# Design review: an antibody Fv against Entamoeba histolytica histidine triad nucleotide-binding protein

The starting design is an antibody Fv that sits mainly on loops of its target, the histidine triad nucleotide-binding protein of Entamoeba histolytica. All structures and binding effects here are computed, not measured, and may be mistaken.

Target: MADSCIFCKIAQKQIPSTIVYEDDEIFAFKDINPIAPIHILVIPKQHIASLNEITEENEAFIGKVLYKVSLIGKKECPEGYRVVNNIGEDAGQTVKHIHFHILGGKKLAWDKL

Starting design: VH: QVQLVQSGAEVKKPGASVKVSCKAFGYTLTDYTMHWVRQAPGQGLEWVGWIRPGLGVTNYAQKFQGRVTMTRDTSISTAYMELSRLRSDDTAVYYCARNHDEILLGAIWGQGTMVTVSS VL: DIQMTQSPSSVSASVGDRVTIACRASESVGGFLNWYQQRPGKAPQLLIYAAKLLQSGVPSRFSGSGSGTDFTLTINSLQPEDFATYYCQQNKNGPWTFGGGTKLEIK

Predicted starting complex, target first:
């Protein structure tokens, strides 16, 4: 895990978070400034900067992460949810550690991204 | 480098409204939450609310609900706070502050805008 | 709302002294506790986040400790630029709430 990465520090519990789910491979926690009634961030504990860093060597791992995103999304948002992953500056990625947003708990406008 | 520059001091009468601006330099306004915090003369800090400037989602302290509106104009990288039905106890310095990242509180503050409400 | 209580409200100290400032939350905030420094006539500046982590550029003479409801800011070997007002602030639950401040004055 990178020492300067905020999400690595959260996964190591050096920075507090409101934990939604945790296992050996992933860490899920609430966004502190939610844009929807449910706003959860799901991260791999392993430091991977973005989806651009995924190779054939770790493609199965990211599949496991997305499976866990679906389990959390179904549990927290039974009426439906949106999954967002931002890559790069134009997409607004400010933390260089893969994170999936789970948004739900209300009707989400399709044209409001 | 990263900087928040606020509009100048305002003098208002009770019952009026004030709109304070906060222009962002050195970063993309829509990437971070903007908080508004006020400080009455000789007093401590009081949180007013936040806006996520991308979608315009807001959250206001209950004390200000119904009197405060937070907006932004992304084309000029500027956030706004408007407070209506002013009264003398709204006299304060109003600060904008950007969070450090998605999970940390504000490390970047504007210089403050003095709003004086007097008869 | 979570109420934050600071003590003392003011303290007089000399350059080189060690000063401690206490902050107590009305309910547990875990490690969701930040410290700000405000020099006269200036905006607050983030000093410590997550109860004990120093913000970039903050001198190592500053340290934070505590968890749950009781927190301490410590300043070792005070410097002339450290005479300011210090605020704790919780970010576990919105809205932000701040302590009443501790004014650190030169003796």
């Amino acid at each position: 895990m990178a020492d300067s990465c905020i999400f690595c520090k959260i996964a190591q519990k050096q920075i507090p978070s409101t934990i939604v789910y945790e296992d050996d491979e992933i860490f899920a926690f609430k966004d502190i400034n939610p844009i929807a009634p449910i706003h959860i961030l799901v991260i791999p504990k392993q430091h991977i900067a973005s989806l651009n860093e995924i190779t054939e060597e770790n493609e199965a791992f990211i599949g496991k992460v997305l499976y866990k995103v679906s389990l959390i999304g179904k549990k927290e948002c039974p009426e439906g949810y949106r999954v967002v992953n931002n890559i790069g500056e134009d997409a607004g990625q400010t933390v260089k550690h893969i994170h999936f947003h789970i948004l739900g708990g209300k009707k989400l406008a399709w044209d409001k991204l | 480098q990263v900087q928040l520059v606020q509009s100048g001091a305002e003098v208002k009468k009770p019952g009026a409204s004030v709109k304070v601006s906060c222009k962002a330099f050195g970063y993309t306004l829509t990437d971070y939450t903007m908080h508004w915090v006020r400080q009455a003369p000789g007093q401590g800090l009081e949180w007013v609310g936040w806006i996520r400037p991308g979608l315009g989602v807001t959250n206001y302290a209950q004390k200000f609900q119904g009197r405060v509106t937070m907006t932004r104009d992304t084309s000029i990288s500027t956030a706004y706070m408007e407070l209506s039905r002013l009264r003398s106890d709204d006299t304060a310095v109003y600060y904008c502050a950007r969070n450090h990242d998605e999970i940390l509180l504000g490390a970047i503050w504007g210089q403050g805008t003095m709003v004086t409400v007097s008869s | 709302d979570i109420q934050m209580t600071q003590s003392p409200s003011s303290v007089s100290a000399s350059v080189g002294d060690r000063v401690t400032i206490a902050c107590r939350a009305s309910e547990s905030v875990g490690g969701f506790l930040n410290w700000y420094q405000q020099r006269p006539g200036k905006a607050p500046q983030l000093l410590i986040y997550a109860a004990k982590l120093l913000q970039s550029g903050v001198p190592s003479r500053f340290s934070g400790s505590g968890s749950g409801t009781d927190f301490t800011l410590t300043i070792n070997s005070l410097q002339p630029e450290d005479f300011a007002t210090y605020y704790c602030q919780q970010n576990k639950n919105g809205p932000w709430t701040f302590g009443g401040g501790t004014k650190l004055e030169i003796k």

Numbering runs sequentially along each chain. Heavy Arg52 forms a salt bridge with target Asp31, hydrogen-bonds to the backbone of target Asn33, and lies against target Asn33 and Ile35. Heavy Thr33, Trp50 and Val57 meet the same loop. CDR-H1 also covers target Thr94, CDR-H3 reaches target Ile6, Ile10 and Ile15, and the light chain rests on target Ile15 through Ser17.

Each round is compared with the reference, the best design so far.

## Round 1

Heavy Asp31→Tyr + heavy Arg52→Met is expected to reduce affinity sharply and is dropped. Methionine cannot reproduce arginine's salt bridge to target Asp31, a plausible cause, while tyrosine adds bulk beside target Thr94. The variant cannot be placed reliably, so its contacts are unknown.

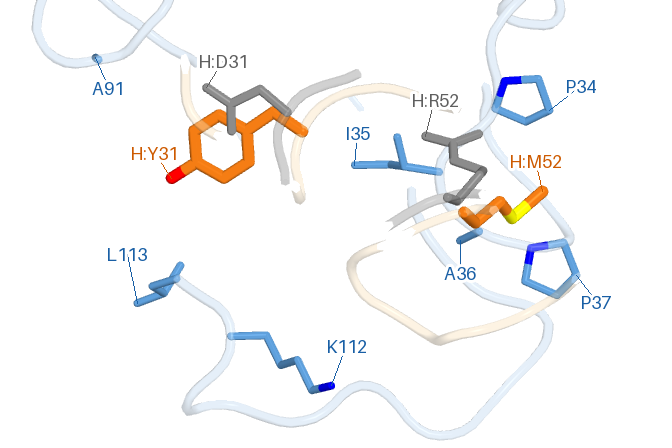
Heavy Asp31→Tyr + heavy Arg52→Met near target Pro34, Ile35 and Lys112, with the old binder overlaid on the new pose, old side chains gray, new ones orange and target residues blue. Dashes in these pictures mark polar contacts in a single prediction; the text follows the consensus of the predictions, so the two can differ.

## Round 2

With heavy Gly54→Phe + light Gly31→Gln, predicted binding is greatly reduced, and the reference stands. Heavy Gly54 has no consistent contact, and light Gly31 only grazes target Pro16. Lost contacts therefore explain little, and the new pose is uncertain. Either loop may need glycine's small size or backbone freedom.

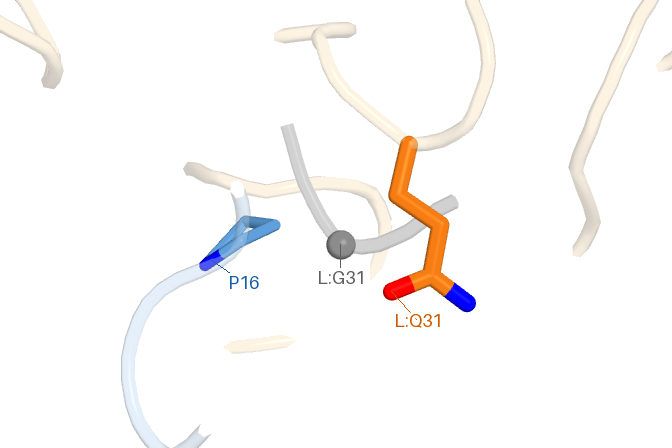
Light Gly31→Gln beside target Pro16.

## Round 3

Light Phe32→Leu + light Ala50→Tyr is predicted to be very harmful and is discarded. The phenyl ring originally covers target Pro16 and Ser17, while alanine meets target Ile15. No dependable pose emerges, but leucine may cover too little, or tyrosine may crowd the site.

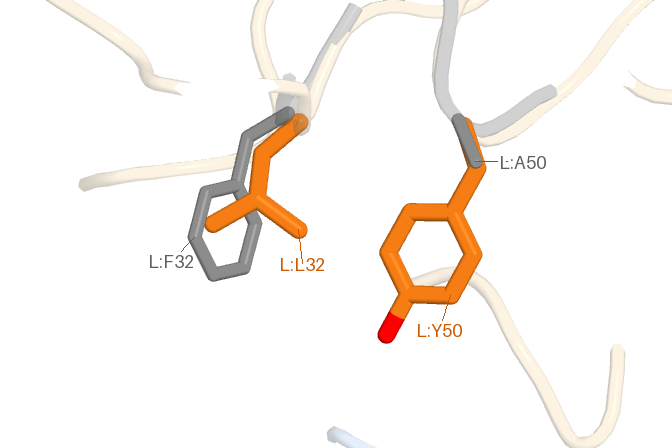
Light Phe32→Leu + light Ala50→Tyr, with the old binder overlaid on the new pose.

## Round 4

Heavy Asp31→His + heavy Asn99→Thr leaves predicted binding essentially unchanged and is not adopted. Histidine keeps the contact with target Thr94, adds Gly92 and Glu89, and hydrogen-bonds to the Glu89 backbone. Heavy Thr28 also bonds to that glutamate. However, threonine loses asparagine's faint touch on target Asn33, heavy Thr33 releases the same residue, and heavy Trp50 leaves target Pro34. Gains on one patch seem to offset losses on the other.

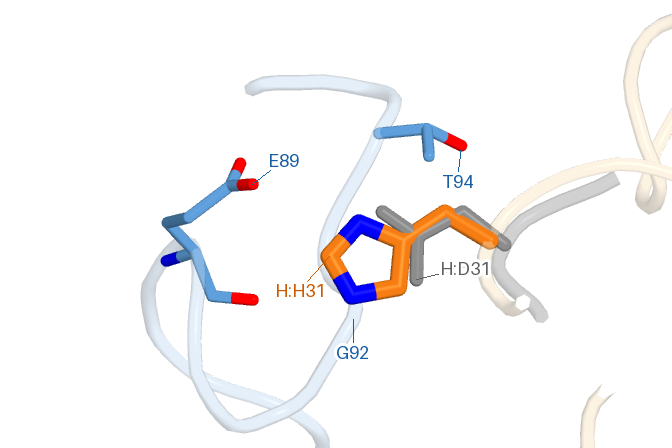
Heavy Asp31→His with target Glu89, Gly92 and Thr94.

## Round 5

The heavy Leu29→Phe + heavy Arg52→Lys variant is expected to be a much weaker binder and is set aside. Its placement is unresolved. Lysine keeps the charge but lacks the branched guanidinium group that may let arginine engage target Asp31 and Asn33 together. Heavy Leu29 has no stable target contact, though enlarging it could distort CDR-H1.

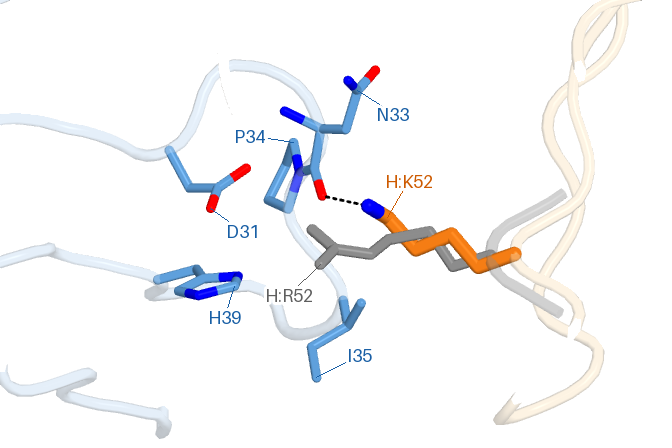
Heavy Arg52→Lys with target Asp31, Asn33 and Ile35.

## Round 6

Heavy Thr33→Leu + heavy Val57→Met greatly reduces predicted binding, so the reference stays. Leucine's side chain cannot supply threonine's hydrogen bond to target Asn33, and methionine is longer than the valine touching target Ile35. Crowding is possible, but there is no trustworthy pose to confirm it.

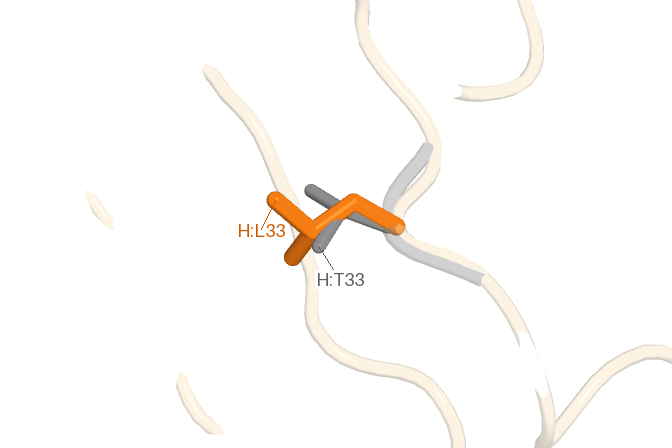
Heavy Thr33→Leu, with the old binder superimposed on the new pose.

## Round 7

Heavy Tyr32→Leu + heavy Trp50→Asp is expected to reduce affinity severely and is rejected. Tyrosine normally rests on target Thr94, and tryptophan on target Asn33 and Pro34. The new arrangement is unclear, but removing both rings probably sacrifices substantial packing surface.

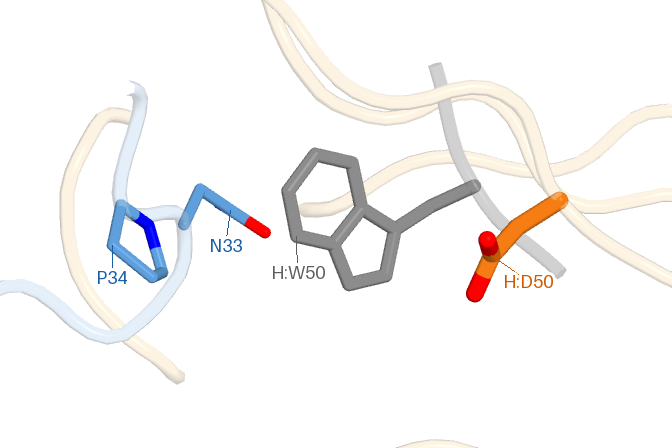
Heavy Trp50→Asp beside target Asn33 and Pro34.

## Round 8

For light Phe32→Met + light Ala50→His, predicted binding falls steeply, and neither is kept. As in round 3, the ring over target Pro16 disappears, the residue facing target Ile15 grows, and the pose becomes unreliable. The recurrence with different chemistry suggests a shape requirement at one or both positions.

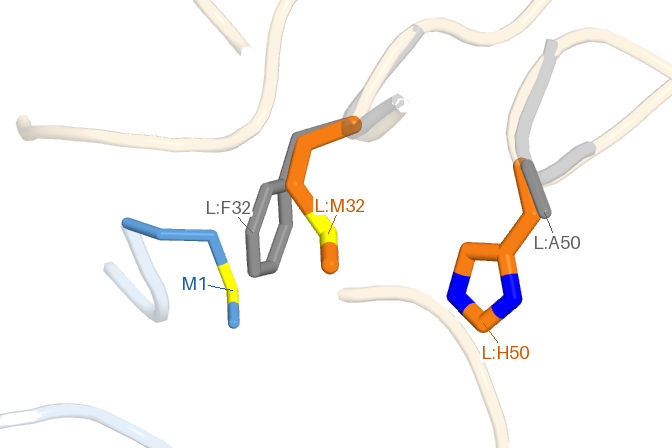
Light Phe32→Met + light Ala50→His near target Met1, with the old binder overlaid on the new pose.

## Round 9

Heavy Glu102→His + light Tyr49→Gly is predicted to be highly harmful and goes no further. Histidine removes a negative charge near target Asp31, which might ease repulsion, but glycine strips away a framework ring that touches target Ile15. That loss may dominate, or the glutamate may itself be useful. The modelled complex is too uncertain to tell.

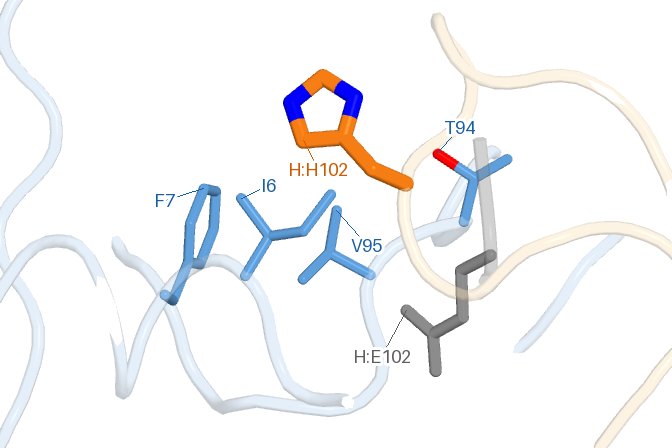
Heavy Glu102→His near target Ile6, Phe7, Thr94 and Val95, with the old binder overlaid on the new pose.

## Round 10

With heavy Arg52→Tyr + light Gly30→Asp, the Fv is expected to be a far weaker binder, and the reference holds. No clear pose results. Since light Gly30 has no regular target contact, losing the salt bridge to target Asp31 is the more obvious suspect.

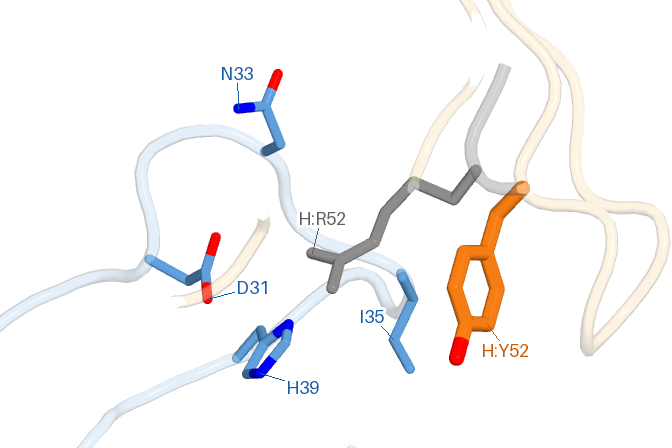
Heavy Arg52→Tyr with target Asp31, Asn33 and Ile35.

## Round 11

Light Gly31→Leu + light Phe32→Val strongly reduces predicted binding and is discarded. Both original residues touch target Pro16, glycine only lightly. The new contacts are undetermined, but branched aliphatic groups may be poor replacements for a flat ring against proline.

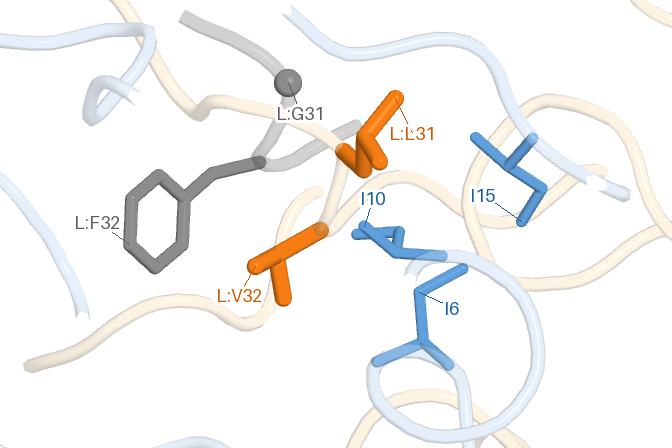
Light Gly31→Leu + light Phe32→Val near target Ile6, Ile10 and Ile15, with the old binder overlaid on the new pose.

## Round 12

Heavy Asn99→Gln + heavy Asp101→Glu is expected to enhance affinity and becomes the reference. Each substitution adds one methylene while preserving the functional group. Glutamine hydrogen-bonds to target Asn33, which asparagine scarcely reaches. Glutamate stays against target Ile6, and light Ala50 gains contact with target Pro16. The new bond is a plausible benefit, although neither substitution is tested alone.

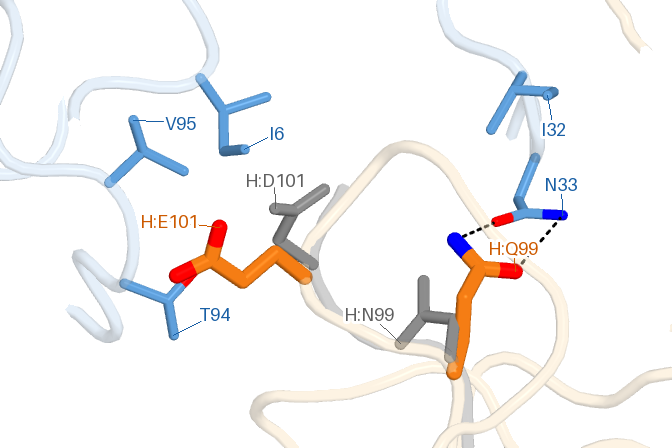
Heavy Asn99→Gln + heavy Asp101→Glu with target Ile6, Asn33 and Val95.

## Round 13

Heavy Glu101→Leu + light Asn91→Arg is predicted to be harmful, so the round 12 reference remains. Leucine still meets target Ile6, and arginine, like asparagine, only brushes target Ile32. Elsewhere, heavy Leu55 gains target Leu113 while light Trp96 loses target Ile32. That exchange may be unfavorable, but the substituted residues' own contacts do not explain the decline.

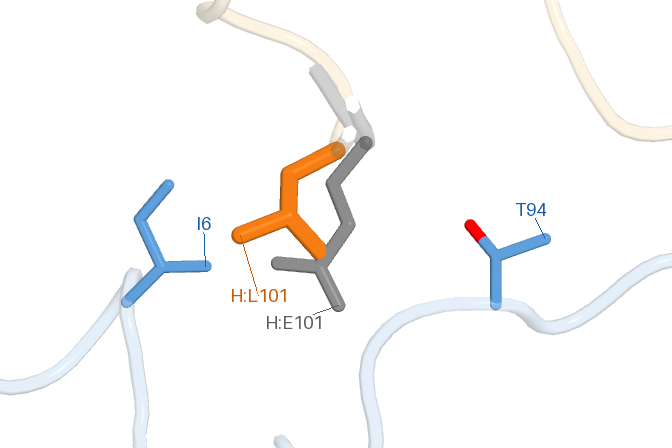
Heavy Glu101→Leu with target Ile6 and Thr94.

## Round 14

After heavy Asp31→Asn + heavy Thr33→Pro, predicted binding is improved, and both join the reference. Asparagine retains contact with target Gly92 and Thr94, while heavy Thr28 gains a hydrogen bond to target Glu89. That bond also appears in round 4, suggesting that removing aspartate's charge eases the approach to the glutamate. Proline stays against target Asn33 without threonine's hydrogen bond, and light Ala50 loses target Pro16. A stiffer CDR-H1 may compensate.

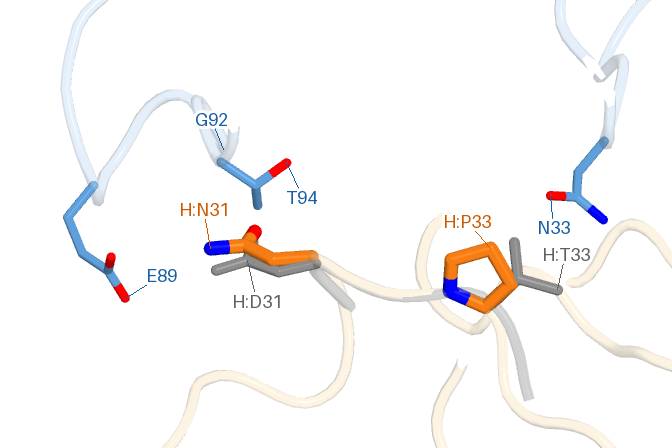
Heavy Asp31→Asn + heavy Thr33→Pro with target Asn33, Glu89, Gly92 and Thr94.

## Round 15

Heavy Leu104→Gly + heavy Leu105→Ile is predicted to be helpful and is carried forward. Neither leucine contacts the target consistently, nor does the isoleucine, and glycine merely skims target Ile32. The benefit seems indirect: heavy Glu101 now reaches target Val95, and heavy Glu102 meets target Leu41. Less bulk or greater backbone freedom may let CDR-H3 settle closer.

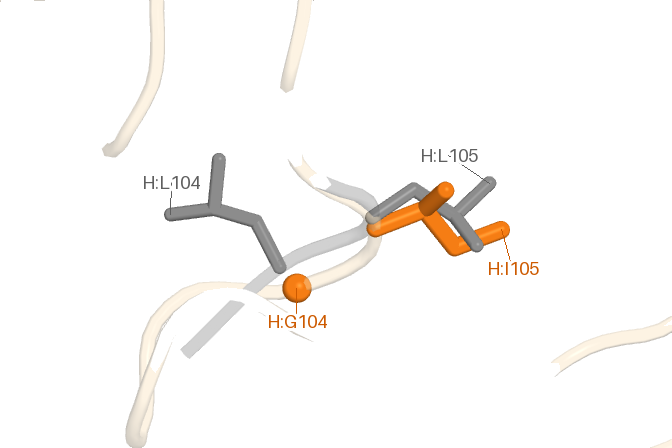
Heavy Leu104→Gly + heavy Leu105→Ile in close-up.

## Round 16

Heavy Arg52→Thr + heavy Glu101→Met is expected to reduce affinity and is not retained. Threonine still touches target Asn33 and Ile35 but loses arginine's salt bridge and backbone hydrogen bond. Methionine preserves the contacts with target Ile6 and Val95.

Elsewhere, heavy Asn31 bonds to the target Glu89 backbone, heavy Leu55 meets target Lys112, and heavy Glu102 trades target Leu41 for Ile10. Heavy Trp50 loses target Pro34, and light Leu53 loses target Ile15. The gains apparently cannot make up for these losses and arginine's missing polar contacts.

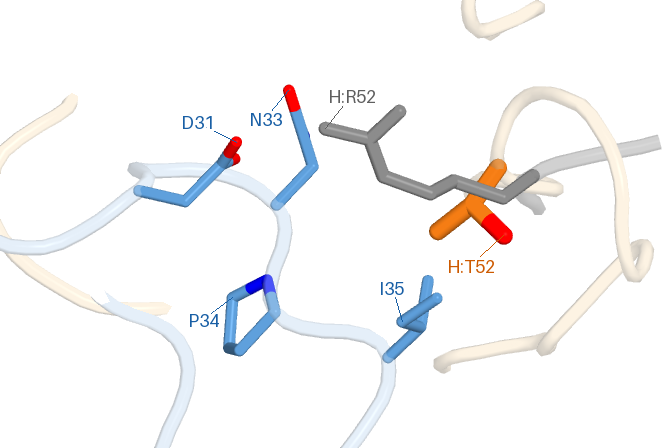
Heavy Arg52→Thr with target Asp31, Asn33, Pro34 and Ile35.

## The resulting design

The round 15 design is the best overall and is expected to be a much stronger binder than the start, with moderate confidence in its modelled interface. Its substitutions are all in the heavy chain: Asp31→Asn + Thr33→Pro + Asn99→Gln + Asp101→Glu + Leu104→Gly + Leu105→Ile.

Final design: VH: QVQLVQSGAEVKKPGASVKVSCKAFGYTLTNYPMHWVRQAPGQGLEWVGWIRPGLGVTNYAQKFQGRVTMTRDTSISTAYMELSRLRSDDTAVYYCARQHEEIGIGAIWGQGTMVTVSS VL: DIQMTQSPSSVSASVGDRVTIACRASESVGGFLNWYQQRPGKAPQLLIYAAKLLQSGVPSRFSGSGSGTDFTLTINSLQPEDFATYYCQQNKNGPWTFGGGTKLEIK

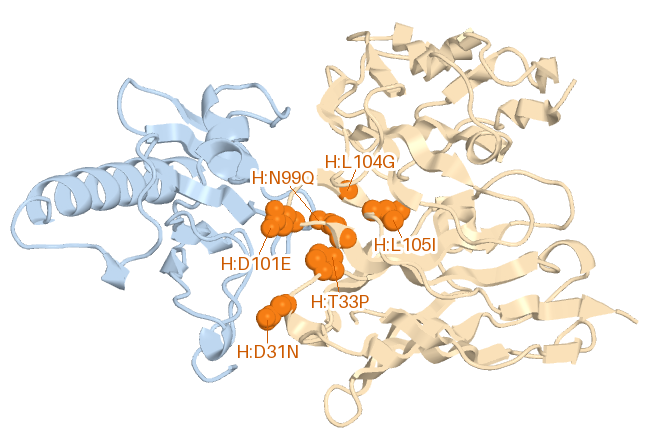
The whole final complex, with the target pale blue, the binder pale orange and side chains that differ from the start as orange spheres.

## What this target wants

Around target Asp31 through Ile35, the predictions favor polar groups with enough reach, supported by close packing. Heavy Arg52 supplies the salt bridge, heavy Gln99 bonds to target Asn33, and heavy Pro33, Trp50 and Val57 line the loop with light Trp96. Heavy Glu102 bonds to the target Ile32 backbone and touches target Phe7 and Leu41, so its nearness to target Asp31 is insufficient reason to replace it.

On the flanks, they favor neutral, polar heavy Asn31 near target Gly92 and Thr94, a hydroxyl at heavy 28 for target Glu89, and glutamate at heavy 101 against target Ile6 and Val95, in a loop with glycine at heavy 104. Target Ile15 through Ser17 appears best served by aromatic light Phe32 and Tyr49 beside small light Ala50.

The predictions argue against replacing heavy Arg52, removing interface rings, or enlarging light Gly31 and Ala50. Because every substitution comes paired with another, each single-position preference remains an inference.